Target, human lysosomal thioesterase PPT2: SYKPVIVVHGLFDSSYSFRHLLEYINETHPGTVVTVLDLFDGRESLRPLWEQVQGFREAVVPIMAKAPQGVHLICYSQGGLVCRALLSVMDDHNVDSFISLSSPQMGQYGDTDYLKWLFPTSMRSNLYRICYSPWGQEFSICNYWHDPHHDDLYLNASSFLALINGERDHPNATVWRKNFLRVGHLVLIGGPDDGVITPWQSSFFGFYDANETVLEMEEQLVYLRDSFGLKTLLARGAIVRCPMAGISHTAWHSNRTLYETCIEPWLS

Starting antibody Fv: VH: QVQLVQSGAEVKKPGSSVKVSCKASGGTFSDYAISWVRQAPGQGLEYLGSIIPMNGIARYNEKFKGRVTITADKSTSTAYMELSSLRSEDTAVYYCARGPGFTSDYEGYFDYWGQGTMVTVSS VL: DVVMTQSPLSLPVTLGQPASISCRSSQSLVHNDANTYLYWFQQRPGQSPRRLIYKVSNLDSGVPDRFSGSGSGTDFTLKISRVEAEDVGVYYCMQATHRPYTFGQGTKLEIK

Folding the sequences together gives this model.
């Protein structure tokens, strides 16, 4: 039988959004137990990411315990950051494939409708003043805001992303790296027509330098220093990059070609 | 010049609930949170929670989670604080204040306060 | 929760003399963004609180320059260089570096 699949949703999202993905899995892998975690739905997805990680950790423990052969994670958008932190803090996870579906793994520096809704007068050029304050860090969007023009503030004030990336010292960093490296495969999915993740290469651990030129994963300090294990995983052949053009942010979990190409091969 | 005008005094019985209003004027309702702070007679100040009025996202002091509900009506520029299961120790003046701001040109953190609403809980 | 401890709790002062109010926090109030979110408020009898000082030492508009704030880390001070009759009231420090925001117990300033 196939390993169980755990699905973690994104910002302002819920389990219903994954109905097509569930259909595709049932067609290609009949009998697979798929659990779409129904936590931090809708507006609750704005809670601090560490609170979400704690809640999702409590939910995945019994699922993993019932599947000693391992499980797979499919994690969409903001959910990919939750999942990566889960893999770091859980010394007993048994995840084989971690499938990151258009997630802002190196951060976000884009004006979105959700940011305008949350902070109505904000622009990407001034959002650092809100997001890097104590109040701003109470909102999940700000936990992975990455202003390339205020990198000092990001490095010092990010309560989530700079820590899980090993960009700021943390006493658990060595343990987190060890735990993350226990994953069998890291599958990175995203594309240039996403329209929300900015830069879209964030889904592949790329990001802007100070001139807004995109540096790819292998040019990032976190990769070069192997801060949380990316260099080790790549050397091991465990990183799969699956870019696909023509898919908007809300369509990644409802595109059959994307599923068959990038997701299906990793659901053993 | 921001003004925060609150609803009038209330007398309530234990076990009931109270809803206090706070109408904002003279500024942009979208640019900051509205916060609620209370002061029991002869006592100091205690933070209850905040709301972003335009979208209704609220954050609460964990001490009051489950009893306090903060809401807003953006069409009237009014925020509301509702406290349920009232006890005699909830007798206090309840203030709204301008909370954390969303713009770089503004140093929010309770720079404007409402006049206060006395809530008395007695049998 | 961060505990904010003020001293003294009662401060009788002669008109024209200086006054000093101490505020100590149970944890550092230096946020990772390098700011210290420490605030001072004055509450005159029968009135709503009024902010005097934001971020340790910045005087709000309309506040007399005889008020000043100082301190760092966990220890902070509000000073009034020459107390006037209108300064009677209760003074509160507040921290917003850590969730939830917390206030000191208050210092009642009286003219003796």
């Amino acid at each position: 039988s196939y390993k169980p699949v755990i699905v973690v949703h994104g910002l302002f999202d819920s389990s219903y959004s994954f109905r097509h993905l569930l259909e595709y899995i049932n067609e290609t892998h009949p009998g697979t137990v798929v659990t779409v975690l129904d936590l931090f739905d809708g507006r609750e997805s704005l809670r601090p990411l560490w609170e979400q990680v704690q809640g999702f950790r409590e939910a995945v423990v019994p699922i993993m315990a019932k599947a000693p052969q391992g499980v797979h994670l499919i994690c969409y958008s903001q959910g990919g950051l939750v999942c990566r932190a889960l893999l770091s803090v859980m010394d007993d996870h048994n995840v084989d494939s971690f499938i990151s579906l258009s997630s802002p793994q190196m951060g976000q520096y884009g004006d979105t409708d959700y940011l305008k809704w949350l902070f109505p007068t904000s622009m990407r050029s001034n959002l650092y003043r809100i997001c890097y304050s104590p109040w701003g860090q109470e909102f999940s969007i700000c936990n992975y805001w990455h202003d390339p023009h205020h990198d000092d503030l990001y490095l010092n004030a990010s309560s989530f992303l700079a820590l899980i990336n090993g960009e700021r010292d943390h006493p658990n960093a060595t343990v987190w790296r060890k735990n993350f490296l226990r994953v069998g495969h890291l599958v990175l999915i995203g594309g240039p027509d996403d329209g929300v993740i900015t830069p879209w290469q964030s889904s592949f651990f790329g990001f802007y330098d100070a001139n807004e030129t995109v540096l790819e994963m292998e040019e990032q300090l976190v990769y070069l220093r192997d801060s949380f294990g990316l260099k080790t995983l790549l050397a091991r052949g465990a990183i799969v990059r699956c870019p696909m053009a023509g898919i908007s942010h809300t369509a990644w979990h409802s595109n059959r070609t994307l599923y068959e190409t990038c997701i299906e091969p990793w659901l053993s | 010049q921001v003004q925060l005008v609150q609803s009038g005094a209330e007398v309530k019985k234990p076990g009931s609930s109270v809803k206090v209003s706070c109408k904002a004027s003279g500024g942009t309702f979208s640019d900051y949170a509205i916060s609620w702070v209370r002061q029991a007679p002869g006592q100091g100040l205690e933070y209850l929670g905040s709301i972003i009025p335009m979208n209704g996202i609220a954050r609460y002091n964990e001490k009051f989670k489950g009893r306090v509900t903060i809401t807003a009506d953006k069409s009237t520029s009014t925020a509301y604080m509702e406290l349920s299961s009232l006890r005699s120790e909830d007798t206090a003046v309840y203030y709204c204040a301008r909370g954390p701001g969303f713009t770089s040109d503004y140093e929010g953190y309770f720079d404007y306060w409402g006049q206060g609403t006395m809530v008395t809980v007695s049998s | 929760d961060v505990v904010m401890t003020q001293s003294p709790l009662s401060l009788p002062v002669t008109l024209g003399q200086p006054a000093s109010i101490s505020c100590r926090s149970s944890q550092s109030l230096v946020h990772n963004d390098a700011n210290t979110y420490l605030y001072w408020f004055q509450q005159r009898p029968g009135q709503s609180p009024r902010r005097l000082i934001y971020k340790v030492s910045n005087l709000d508009s309309g506040v007399p320059d005889r008020f000043s704030g100082s301190g760092s880390g966990t220890d902070f001070t509000l000073k009034i260089s020459r107390v006037e009759a209108e300064d009677v009231g209760v003074y509160y420090c507040m921290q917003a570096t850590h969730r939830p925001y917390t206030f000191g117990q208050g210092t009642k300033l009286e003219i003796k």

The site combines a hydrophobic patch (Leu46, Trp117, Leu118, Phe119, Trp135, Phe139) with a more polar stretch around Ser133, Pro134 and Asn156. The heavy chain (HC) covers the former and the light chain (LC) the latter. Binder residues are marked HC or LC, unmarked residues belong to PPT2, and numbering is sequential along each chain. All structures and binding effects are computed by a predictive model, not measured.

## Candidate 1: HC 31 and LC 31

Taken together, HC aspartate 31 to tyrosine and LC histidine 31 to lysine are predicted to make binding far weaker than in the starting design. HC Asp31 only grazes Thr121, while LC His31 rests on Ser133 and Pro134. The variant cannot be placed reliably, so contacts cannot show which mutation is responsible.

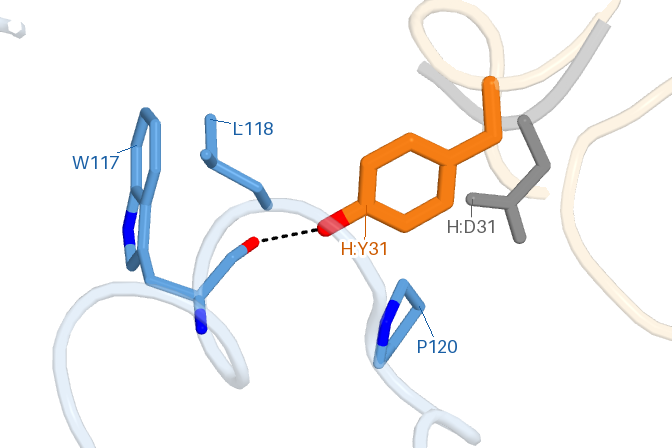
HC aspartate 31 (gray) to tyrosine (orange) near target Trp117, Leu118 and Pro120 (blue), with the old binder overlaid on the new pose. The close-ups each come from a single predicted structure, whose polar contacts are dashed; only those that persist from model to model count as bonds in the text.

## Candidate 2: LC 31 and LC 32

Following LC histidine 31 to phenylalanine and LC asparagine 32 to tyrosine, predicted binding is about unchanged. LC Phe31 keeps the histidine's contacts and adds Gln137. LC Tyr32 reaches Ser159 and Arg168 but gives up a hydrogen bond to the Asn156 backbone, and LC Arg99 loses its salt bridge to Glu138. Gains and losses may cancel.

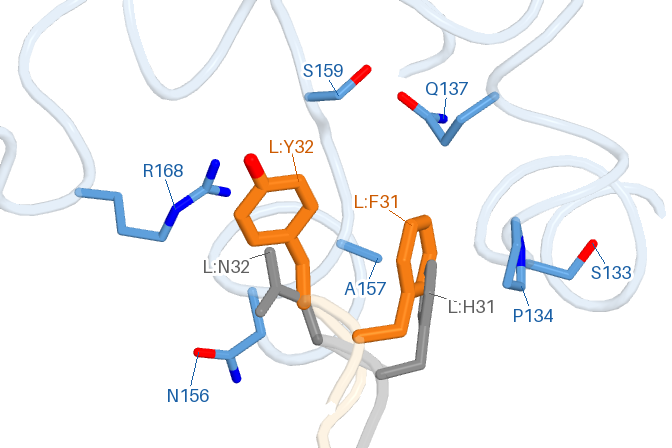
LC histidine 31 to phenylalanine and LC asparagine 32 to tyrosine, with Pro134, Gln137, Asn156 and Arg168.

## Candidate 3: HC 104 and LC 31

The variant with HC serine 104 to aspartate and LC histidine 31 to tyrosine is predicted to bind more strongly, and becomes the running best. HC 104 trades contact with Arg129 for a light touch on Ser122 and Asn126. LC Tyr31 still lies against Ser133 and Pro134. Its larger ring may cover the proline better, but neither mutation is tested alone.

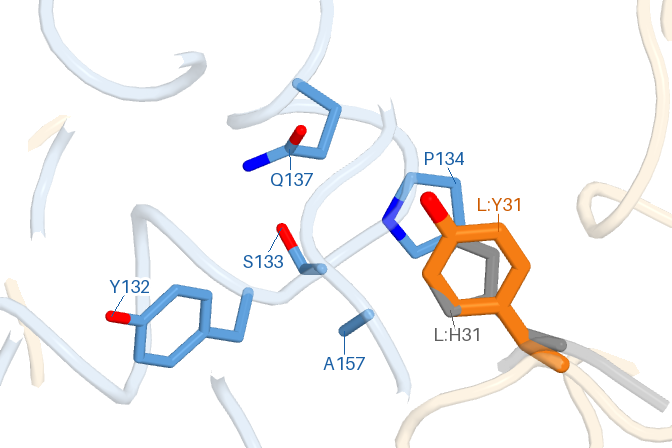
LC histidine 31 to tyrosine, with Tyr132, Ser133 and Pro134.

## Candidate 4: HC 100

Taken alone, HC proline 100 to leucine is predicted to weaken binding greatly. Both side chains contact Trp135, although HC Ala33 loses its contact with that ring. Proline restricts the backbone and may hold CDR-H3 in a shape that leucine cannot maintain.

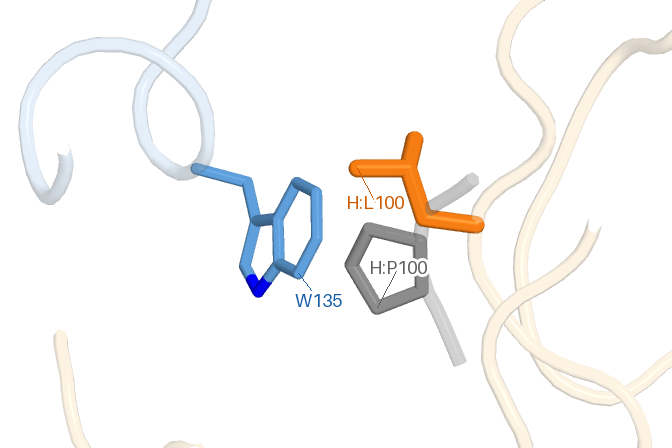
HC proline 100 to leucine, with Trp135.

## Candidate 5: LC 32

Following LC asparagine 32 to glutamine, the modelled complex shows essentially unchanged binding. The longer amide still touches Ala157 but loses the hydrogen bond to the Asn156 backbone. New contacts elsewhere, including a hydrogen bond from HC Asp104 to Asn126, may compensate.

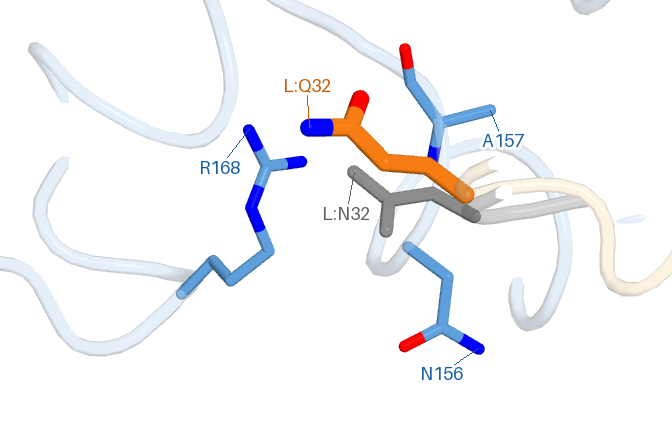
LC asparagine 32 to glutamine, with Asn156, Ala157 and Arg168.

## Candidate 6: LC 32

The LC asparagine 32 to histidine variant is expected, with some doubt, to bind more weakly than the running best. Histidine preserves the hydrogen bond to Asn156 and the packing against Asn156 and Ala157, so local contacts offer no explanation. Losing the contacts of HC Ala33 with Trp135 and LC Arg99 with Glu138 may contribute.

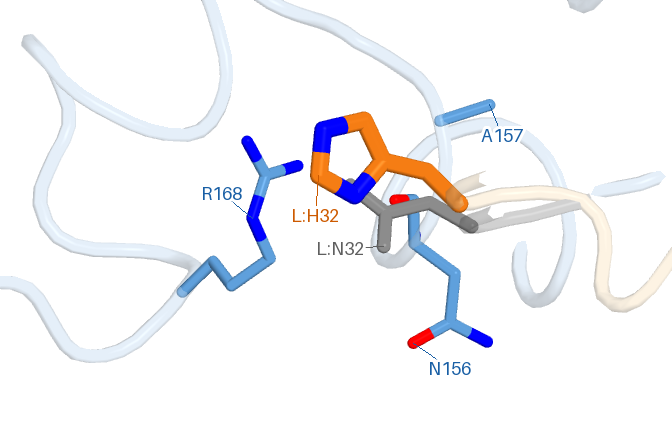
LC asparagine 32 to histidine, with Asn156, Ala157 and Arg168.

## Candidate 7: HC 101

On its own, HC glycine 101 to valine gives far weaker predicted binding. The glycine only brushes Trp135, and the variant has no dependable bound structure. A branched side chain may crowd the loop or forbid a backbone conformation open to glycine.

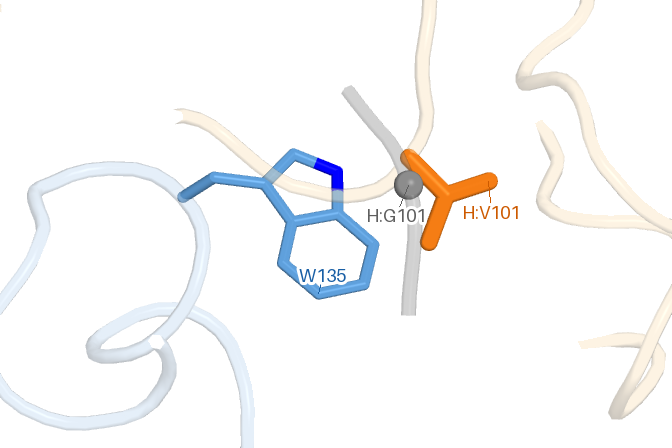
HC glycine 101 to valine, with Trp135.

## Candidate 8: HC 104 and LC 31

Following HC aspartate 104 to serine and LC tyrosine 31 to glutamate, computed binding is severely impaired. The pose is too uncertain to assign contacts. Since the serine merely restores the starting residue, the likelier cause is a carboxylate replacing the ring beside Ser133 and Pro134.

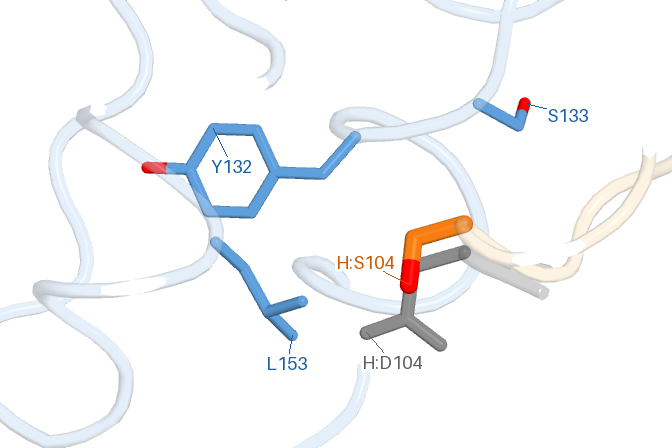
HC aspartate 104 to serine, with Tyr132, Ser133 and Leu153, the old binder overlaid on the new pose.

## Candidate 9: LC 32

The LC asparagine 32 to arginine variant is expected to bind more strongly and becomes the running best. Arginine retains the hydrogen bond to the Asn156 backbone and the packing against Asn156 and Ala157. It also brings a positive charge near Arg168, normally a penalty, so the contacts do not explain the gain.

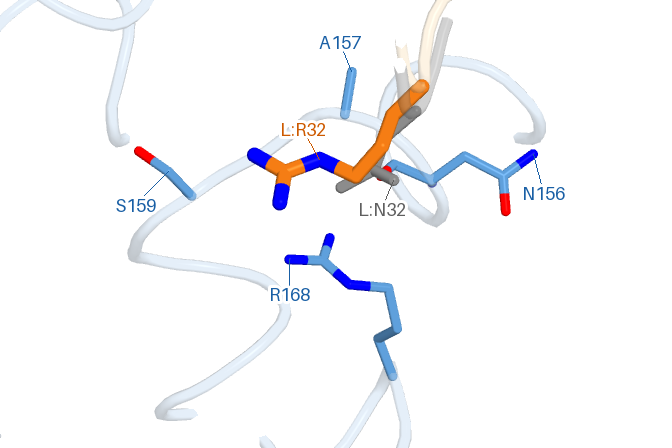
LC asparagine 32 to arginine, with Asn156, Ala157, Ser159 and Arg168.

## Candidate 10: HC 57

Taken alone, HC isoleucine 57 to aspartate is predicted to tighten binding, and it is carried forward. Isoleucine simply leans on Arg47, whereas aspartate forms a salt bridge with it. This charge pairing plausibly outweighs the loss of the salt bridge between HC Arg59 and Glu51.

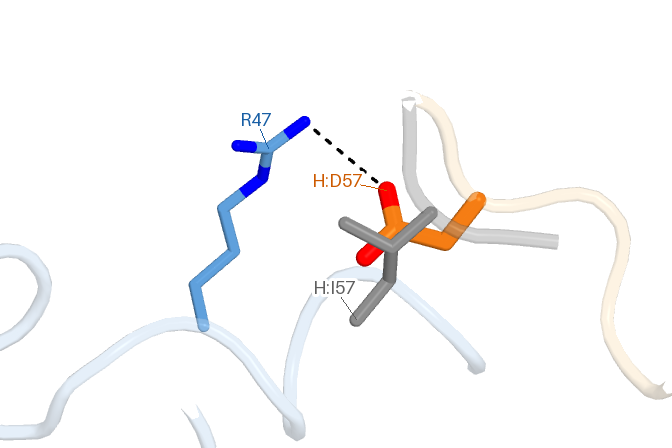
HC isoleucine 57 to aspartate, with Arg47, the old binder overlaid on the new pose.

## Candidate 11: HC 55 and LC 31

Following HC asparagine 55 to tryptophan and LC tyrosine 31 to isoleucine, modelled binding falls sharply. HC Trp55 reaches Leu46, Leu118 and Phe139, but its backbone no longer bonds to Arg43, and HC Asp57 loses its salt bridge. LC Ile31 keeps Pro134 but not Ser133. Either the indole's bulk or the missing LC ring could be responsible.

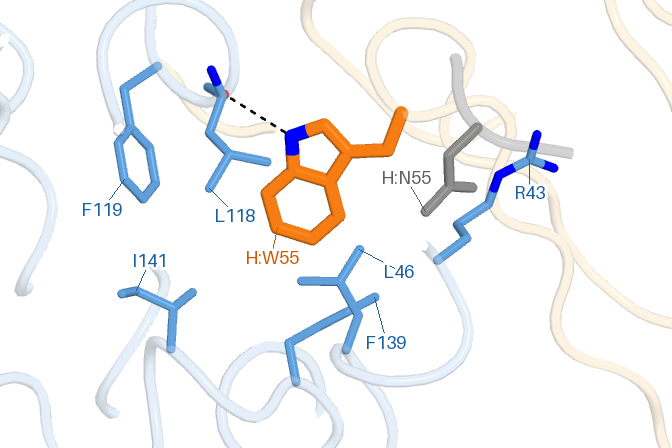
HC asparagine 55 to tryptophan, with Arg43, Leu46, Leu118 and Phe139.

## Candidate 12: HC 55 and LC 32

The variant with HC asparagine 55 to phenylalanine and LC arginine 32 to alanine is expected to bind on par with the running best. HC Phe55 keeps the backbone hydrogen bond to Arg43 and settles against Leu46, Trp117, Leu118 and Phe139. LC Ala32 loses the hydrogen bond to Asn156. Removing the favorable arginine may mask a hydrophobic gain.

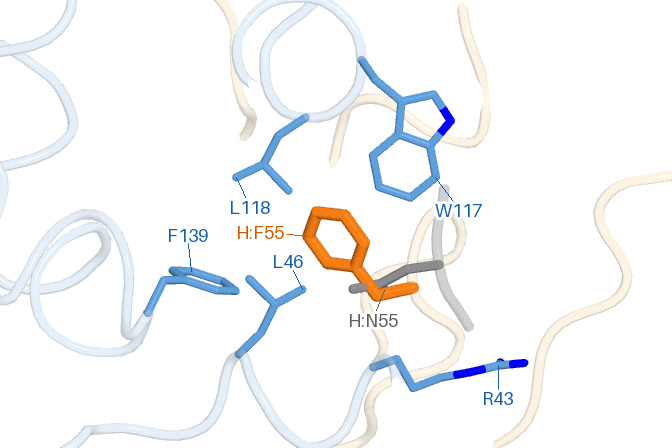
HC asparagine 55 to phenylalanine, with Arg43, Leu46, Trp117, Leu118 and Phe139.

## Candidate 13: HC 31 and HC 55

Taken together, HC aspartate 31 to tyrosine and HC asparagine 55 to phenylalanine are predicted to tighten binding, and both are carried forward. HC Asp31 has no stable contact, whereas HC Tyr31 meets Leu118, Phe119 and Pro120. HC Phe55 exchanges Arg43 for Leu46, Trp117 and Leu118. Both rings probably bury hydrophobic surface, though their shares are unresolved. The tolerance of HC Tyr31 here points to LC Lys31 as the likelier problem in candidate 1.

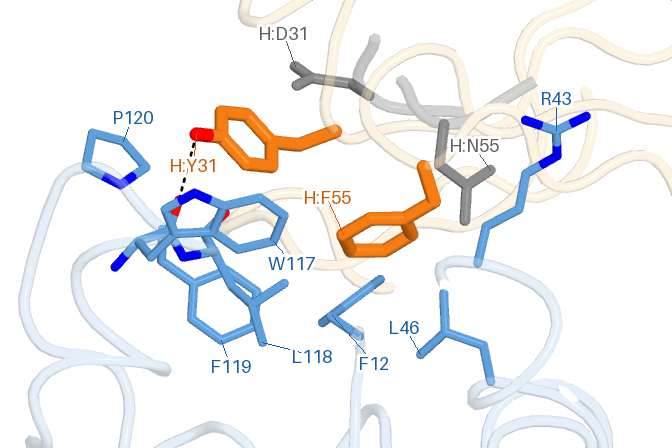
HC aspartate 31 to tyrosine and HC asparagine 55 to phenylalanine, with Leu46, Trp117, Leu118, Phe119 and Pro120.

## Candidate 14: LC 37

Following LC tyrosine 37 to methionine, predicted binding is greatly impaired. The tyrosine sits against Pro134, while the variant yields no trustworthy pose. A flexible chain may be a poor substitute for a flat ring against proline.

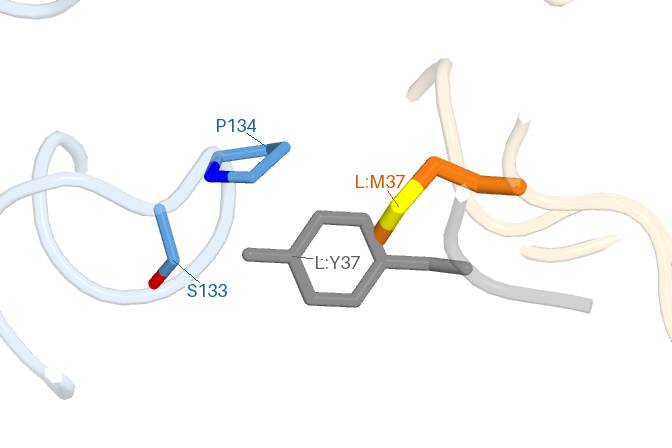
LC tyrosine 37 to methionine, with Ser133 and Pro134.

## Candidate 15: LC 37

The LC tyrosine 37 to glutamine variant is expected to bind more weakly than the running best. Glutamine still touches Pro134, but LC Arg32 loses its hydrogen bonds to the Asn156 and Ala157 backbones, and new contacts elsewhere apparently do not compensate. The tyrosine may therefore also help position CDR-L1.

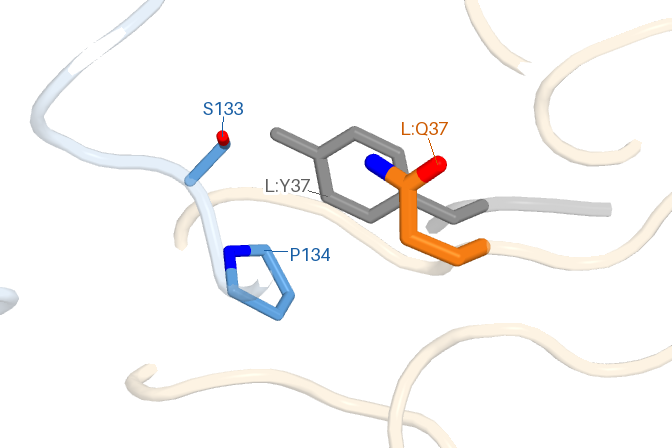
LC tyrosine 37 to glutamine, with Ser133 and Pro134.

## Overall best design

Candidate 13 is the overall best, with a confidently modelled interface and far better predicted binding than the start. It carries HC Tyr31, HC Phe55, HC Asp57, HC Asp104, LC Tyr31 and LC Arg32.

Final sequence: VH: QVQLVQSGAEVKKPGSSVKVSCKASGGTFSYYAISWVRQAPGQGLEYLGSIIPMFGDARYNEKFKGRVTITADKSTSTAYMELSSLRSEDTAVYYCARGPGFTDDYEGYFDYWGQGTMVTVSS VL: DVVMTQSPLSLPVTLGQPASISCRSSQSLVYRDANTYLYWFQQRPGQSPRRLIYKVSNLDSGVPDRFSGSGSGTDFTLKISRVEAEDVGVYYCMQATHRPYTFGQGTKLEIK

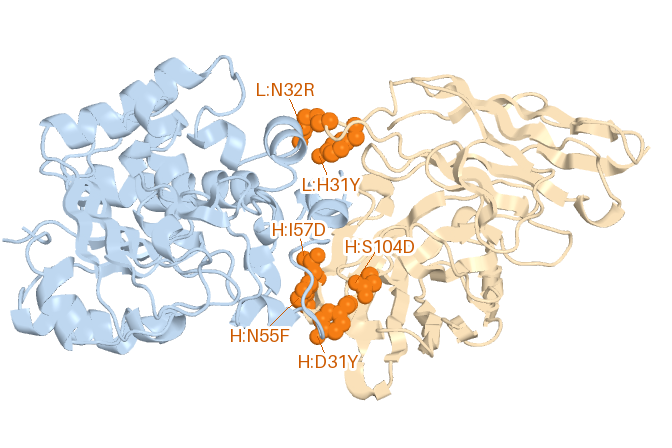
The final complex, with PPT2 pale blue, the binder pale orange and side chains that differ from the start as orange spheres.

The predictions favor aromatic cover of the hydrophobic patch: HC Tyr31 and HC Phe55 around Leu118, with HC Phe102 and the aliphatic HC Ile52 against Trp135 and Phe139. They also favor rings at LC 31 and LC 37 against Pro134, and arginine at LC 32 bonding to the Asn156 and Ala157 backbones. Aspartate is preferred to isoleucine at HC 57, although its salt bridge to Arg47 is not evident in the final model.

The predictions argue against leucine for HC Pro100, valine for HC Gly101, and methionine or glutamine for LC Tyr37. Charged or aliphatic residues at LC 31 and tryptophan at HC 55 also appear best avoided, though that evidence comes only from paired mutations.